Changing a minibinder against RppH

The target is the RppH protein from Thermoplasmata.

Target sequence: MGTVYAVAFKGDRFLMVFNKKRNGWEMPGGHVEDGESVEVAAKREFSEEAGYEIDILETKDIGQCHVCACLLLDRINDSPEMISDLFSAIPYDLAFDRDEYETVISWARSSVSRSGKDRHLQ

Starting binder, the first parent: HLSPEERAELQRRVHKAMMATFRKELQAKARGESPLDFYQRRLAELRAEGAPPEVIAYVESVIRRLQQ

The two are predicted to dock like this:
């Protein structure tokens, strides 16, 4: 068991949610539940927290958690738990260290580029 | 057996080592280094630094998968 986070792109922008407890932006995600795959958990958390469907292109085990590189799809939940917004650059107020976001976003953007789908979603 | 403070410090050390390994893997891939060569070299670095057993075990498991 572990955690999963999803980096979901719409064009060059990526979606984040605002964590009130940490007073900062973070990627949608959470714990993988018993009997749940990493991909199912990522989709569930993304819908619950941000209200959007995602298309998972690649999943990476980074030791303590998994990170998913995704395309942002349509809104599927009108009552999301958290405030969300799209960013072209990492915002100042972050729930975790900035260099961790830089690493994760860089990986996810490369994954989307390899898929050939990044132009499709601009 | 670990105090809450000791458990938190261990988790911080594990987290930092895992994120550093992920960042270094991306850099190695950009240089054209094979994943196996990278993880074998990273394992030696982590052992020399006295990294937590959980980090060592994770990297060893990656190496085993790459050798399959």

All structures and outcomes here are computed predictions about the interface, not measurements.

Problem: What is the expected affinity change for the binder mutant p.Met19Arg/p.Leu26Pro?

Solution: A large predicted decrease. In the binder's first helix, Met19 rests against target Glu100 and Thr103, and Leu26 against target Trp107. The mutant cannot be placed reliably. Proline may disrupt the helix, though either change could be responsible.

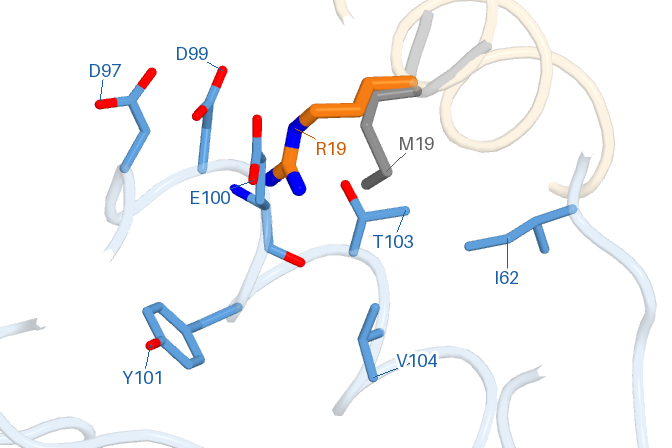
Here p.Met19Arg is overlaid on the parent's pose, with the old side chain gray, the new one orange and target residues, including Glu100 and Thr103, blue. Throughout, dashed lines are the polar contacts of just the one model drawn; the description keeps to bonds found in a majority of the models.

Problem: Should p.Met19Phe/p.Glu25Lys go into affinity maturation?

Solution: No; it is predicted to undermine binding severely, and no dependable complex emerges. Binder Glu25 forms a salt bridge with target Lys60, which lysine would probably repel. The bulkier residue at 19 may also contribute.

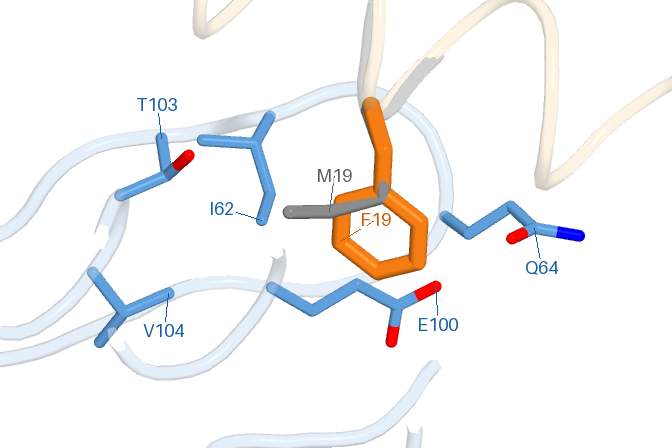
The change p.Met19Phe is overlaid on the parent's pose near target Ile62, Glu100 and Thr103.

Problem: Would swapping the parent for p.Gln11Arg/p.Leu26Arg improve our hit?

Solution: No, a major setback is predicted, with the binder's placement uncertain. Binder Gln11 only grazes target Gln64, so the likelier cause is trading leucine for a charged side chain against target Trp107.

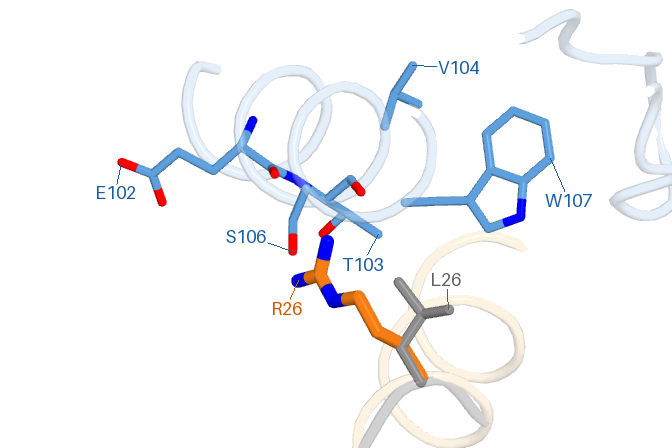
The change p.Leu26Arg is overlaid on the parent's pose beside target Thr103 and Trp107.

Problem: How is affinity expected to change with p.Tyr39Asp/p.Arg65His?

Solution: It is predicted to fall. Binder Tyr39, in the second helix, brushes target Lys60, and binder Arg65, in the third, brushes target Asp61. Neither replacement keeps a steady contact, but such faint interactions hardly explain the loss.

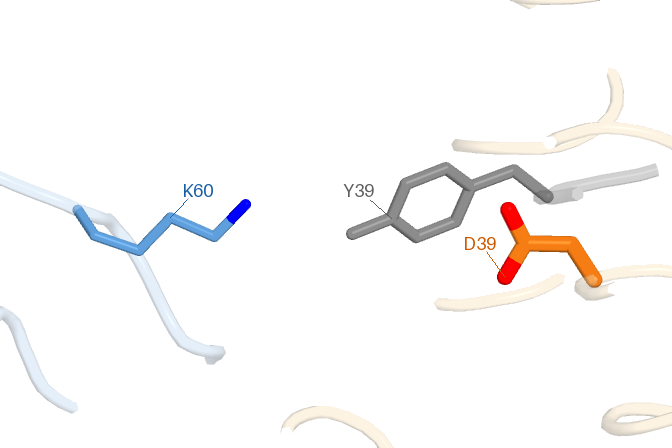
The change p.Tyr39Asp is shown with target Lys60.

Problem: Does p.Gln11His/p.Leu26Asn belong in affinity maturation?

Solution: No; modelled binding weakens. Binder position 11 still skims target Gln64. At 26, asparagine exchanges packing against target Trp107 for a hydrogen bond to the backbone of target Thr103, perhaps a poor trade for a nonpolar contact. Binder Lys29 also approaches the like charge of target Lys60.

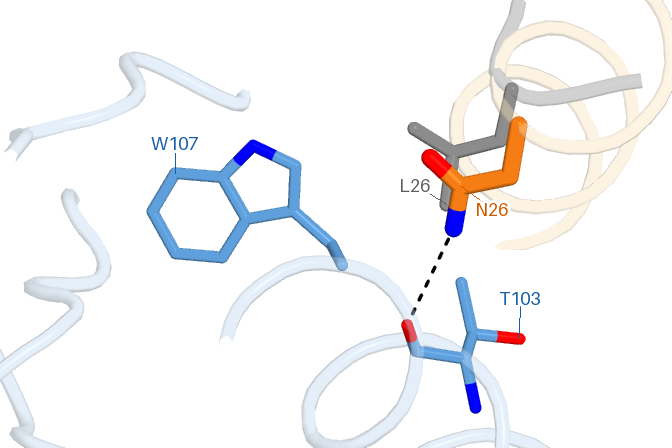
The change p.Leu26Asn appears beside target Thr103 and Trp107.

Problem: Would p.Glu25Asp/p.Leu26Phe make a better hit than the parent?

Solution: No, it is a predicted setback. Binder Asp25 keeps the salt bridge to target Lys60, while binder Phe26 reaches target Ser106 and Ser110 as well as Trp107. The contacts alone do not explain the decline.

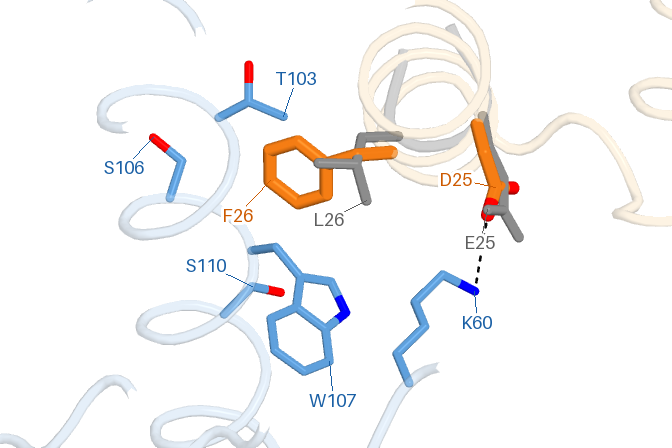
The changes p.Glu25Asp/p.Leu26Phe appear with target Lys60, Ser106, Trp107 and Ser110.

Problem: What should happen to affinity with p.Glu25Gln/p.Tyr58Thr?

Solution: A steep drop is predicted, with no trustworthy pose. Tyr58, in the binder's third helix, hydrogen-bonds to the backbone of target Asp61 and covers target Gly63. Threonine is probably too short for this, and glutamine removes the charge that pairs with target Lys60.

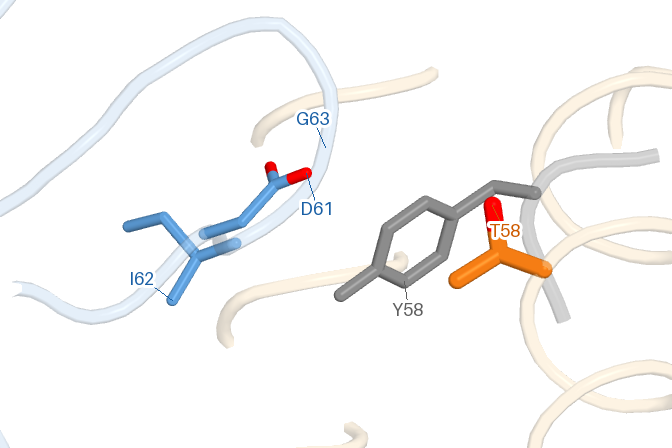
The change p.Tyr58Thr is shown with target Asp61, Ile62 and Gly63.

Problem: Should p.Gln11Trp/p.Leu26Phe advance to affinity maturation?

Solution: No; binding is predicted to suffer. Larger rings replace the side chains beside target Gln64 and Trp107, and the binding arrangement becomes uncertain. Both mutants carrying Phe26 lose ground, hinting that leucine fits better, though neither isolates that change.

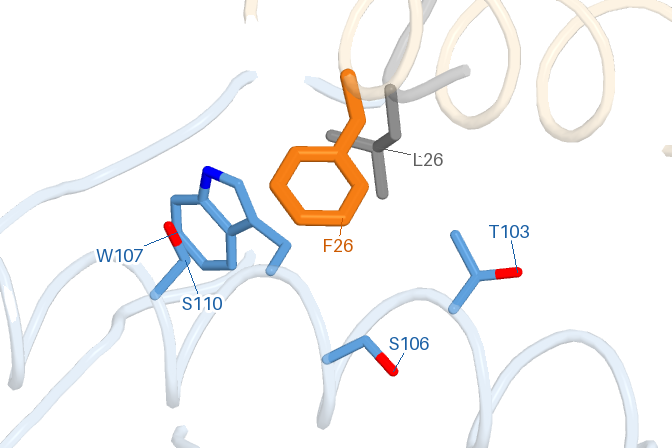
The change p.Leu26Phe appears near target Ser106, Trp107 and Ser110.

Problem: Would replacing the parent with p.Met18Asn/p.Phe22Leu improve our hit?

Solution: Yes, an improvement is predicted, and this mutant becomes the parent. In the first helix, binder Met18 lies against target Gly63. Asparagine keeps that contact, adds target Ile62 and hydrogen-bonds to the Gly63 backbone, which glycine leaves accessible. Binder Leu22 retains target Lys60, Ile62 and Thr103 but loses Val104 and Trp107. The new hydrogen bond may outweigh the lost packing.

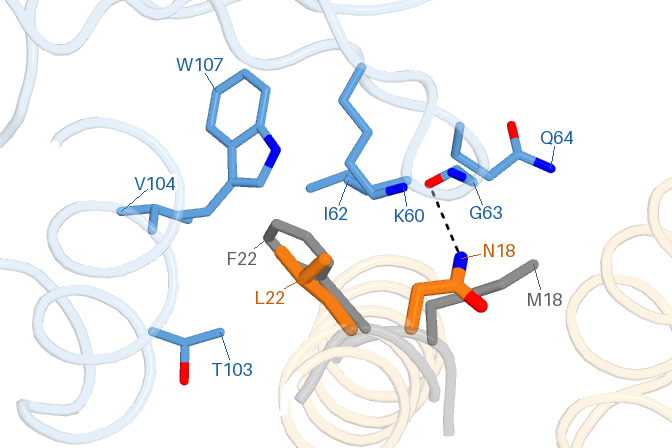
The changes p.Met18Asn/p.Phe22Leu appear with target Ile62, Gly63, Thr103 and Trp107.

Problem: What affinity change is expected for p.Leu22Phe/p.Pro35Leu?

Solution: A predicted increase, making this the parent, with Asn18 retained. Restored binder Phe22 regains target Trp107, while Leu35, in the binder's second helix, has no lasting target contact. Aromatic packing is the plausible cause, although replacing proline could help indirectly.

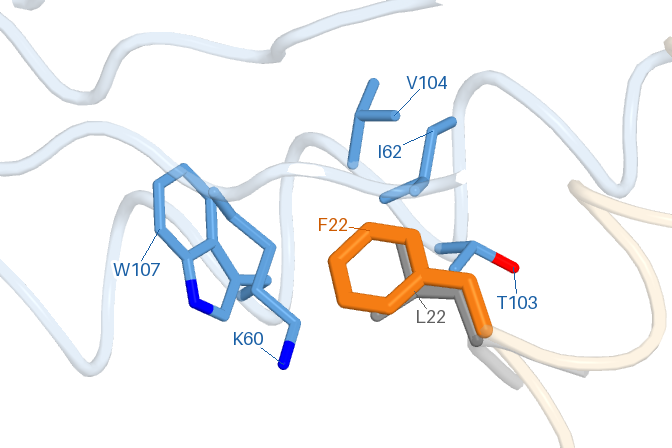
The change p.Leu22Phe sits among target Lys60, Ile62, Thr103 and Trp107.

Problem: Should p.Met19Ile/p.Tyr58Trp enter affinity maturation?

Solution: Yes; it is predicted to boost binding and becomes the parent. Like the tyrosine before it, binder Trp58 covers target Ile62 and Gly63 and hydrogen-bonds to Asp61, but its broader ring also packs against Asp61. Binder Ile19 keeps target Ile62 and Glu100 while losing Val104, and binder His15 gains packing against target Cys65 and Glu100. The fit may be snugger, but neither change can be credited alone.

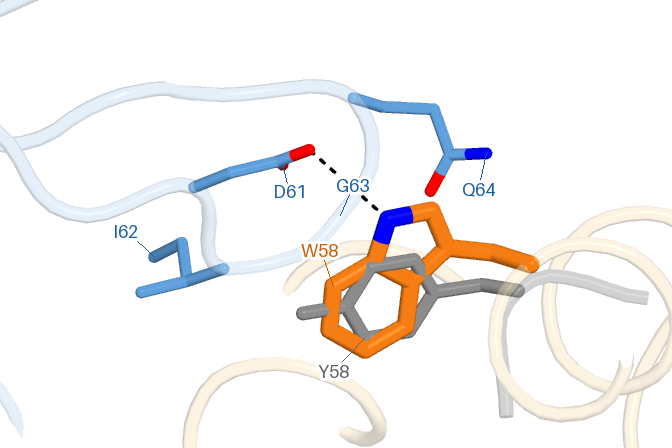
The change p.Tyr58Trp is shown with target Asp61, Ile62, Gly63 and Gln64.

Problem: Would our hit improve on switching to p.Phe22Ile/p.Glu54Asp?

Solution: No, the predicted setback is large. Binder Ile22 misses target Val104 and Trp107, binder Asn18 loses its hydrogen bond to target Gly63, and position 54 loses a glancing contact with target Gln64. Leu22 lacks the same packing in an improved mutant, so the disturbance at Asn18 may matter here.

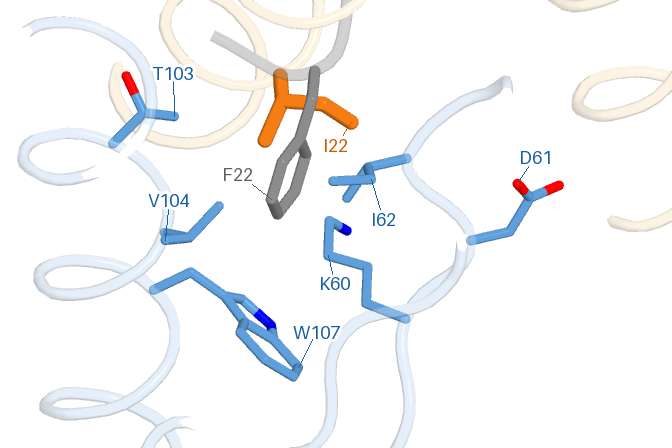
The change p.Phe22Ile appears with target Ile62, Val104 and Trp107.

Problem: Which way is affinity expected to move with p.Asn18Asp/p.Leu26Ala?

Solution: Sharply down, in the prediction. The binder shifts, and neither new residue holds a target contact. Aspartate lacks the hydrogen-bond donor that asparagine offers near target Gly63 and Gln64, and alanine is probably too small to reach target Trp107.

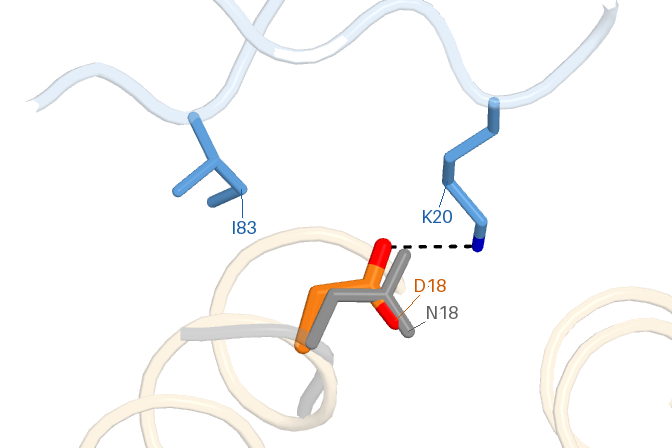
The change p.Asn18Asp appears near target Lys20 and Ile83, with the parent overlaid on the mutant's pose.

Problem: Is p.Ile19Phe/p.Phe22Trp worth taking into affinity maturation?

Solution: No; computed binding declines. Binder Phe19 adds target Thr103 and binder Trp22 adds target Val67, but binder Asn18 loses its packing against target Ile62 and its hydrogen bond to Gln64. The extra bulk may unsettle neighbouring contacts.

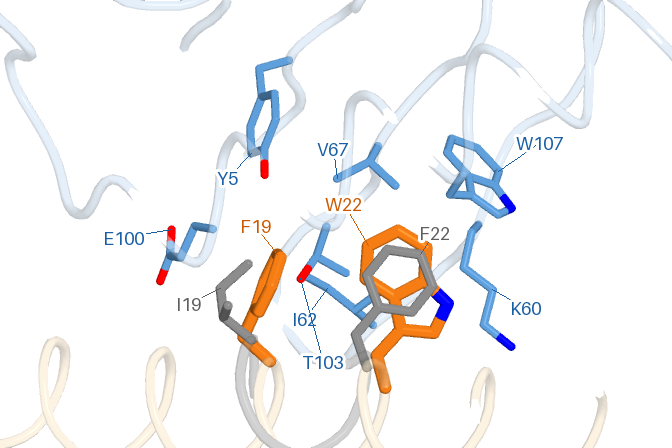
The changes p.Ile19Phe/p.Phe22Trp appear with target Ile62, Val67, Glu100 and Trp107.

Problem: Would p.Phe22Tyr/p.Arg65His improve on the parent?

Solution: No, a severe setback is predicted, without a reliable pose. Tyrosine may force a hydroxyl into the nonpolar patch around target Ile62, Val104 and Trp107. However, p.Arg65His, near target Asp61, also occurs in an earlier losing mutant and could share the blame.

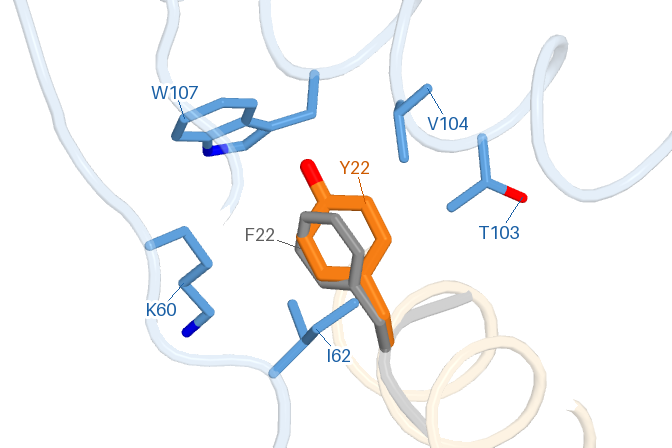
The change p.Phe22Tyr is overlaid on the parent's pose among target Ile62, Val104 and Trp107.

Problem: What is the expected effect of p.Glu25Gln/p.Arg65Val on affinity?

Solution: A large predicted decrease. The binder moves, its Gln25 hydrogen-bonding to target Lys43 and its Val65 meeting target Arg75. Losing the salt bridge to target Lys60 may remove an anchor for the original pose.

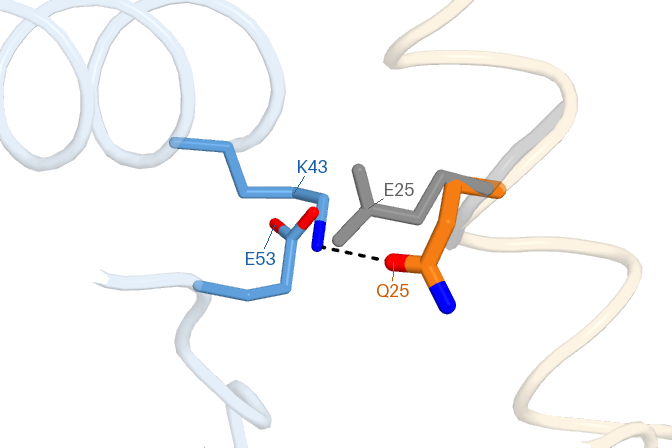
The change p.Glu25Gln appears near target Lys43 and Glu53, with the parent overlaid on the mutant's pose.

The best design overall carries p.Met18Asn/p.Met19Ile/p.Pro35Leu/p.Tyr58Trp. It is predicted to be far better than the start, with a confidently modelled interface.

Final sequence: HLSPEERAELQRRVHKANIATFRKELQAKARGESLLDFYQRRLAELRAEGAPPEVIAWVESVIRRLQQ

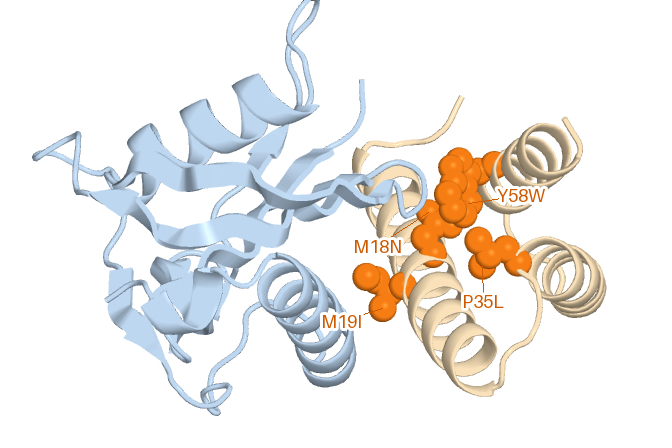
The final complex shows the target in pale blue, the binder in pale orange and the side chains that differ from the start as orange spheres.

The predictions favor a binder whose first helix carries most of the interface. Its Phe22 spans target Lys60, Ile62, Thr103, Val104 and Trp107, flanked by aliphatic side chains at 19, against target Ile62 and Glu100, and at 26, against target Trp107. Along target Asp61 to Gln64, they favor a neutral amide at binder position 18 and a broad, hydrogen-bonding ring at 58 in the third helix. Polar pairs complete the site: binder Glu25 with target Lys60, binder Arg23 with target Asp99, and binder His15 with target Glu100.

Because the changes come in pairs, single-position lessons remain inferences. The predictions disfavor removing the negative charge at 25, adding one at 18, replacing Leu26 or Arg65, shrinking position 58, or putting isoleucine, tyrosine or tryptophan at 22.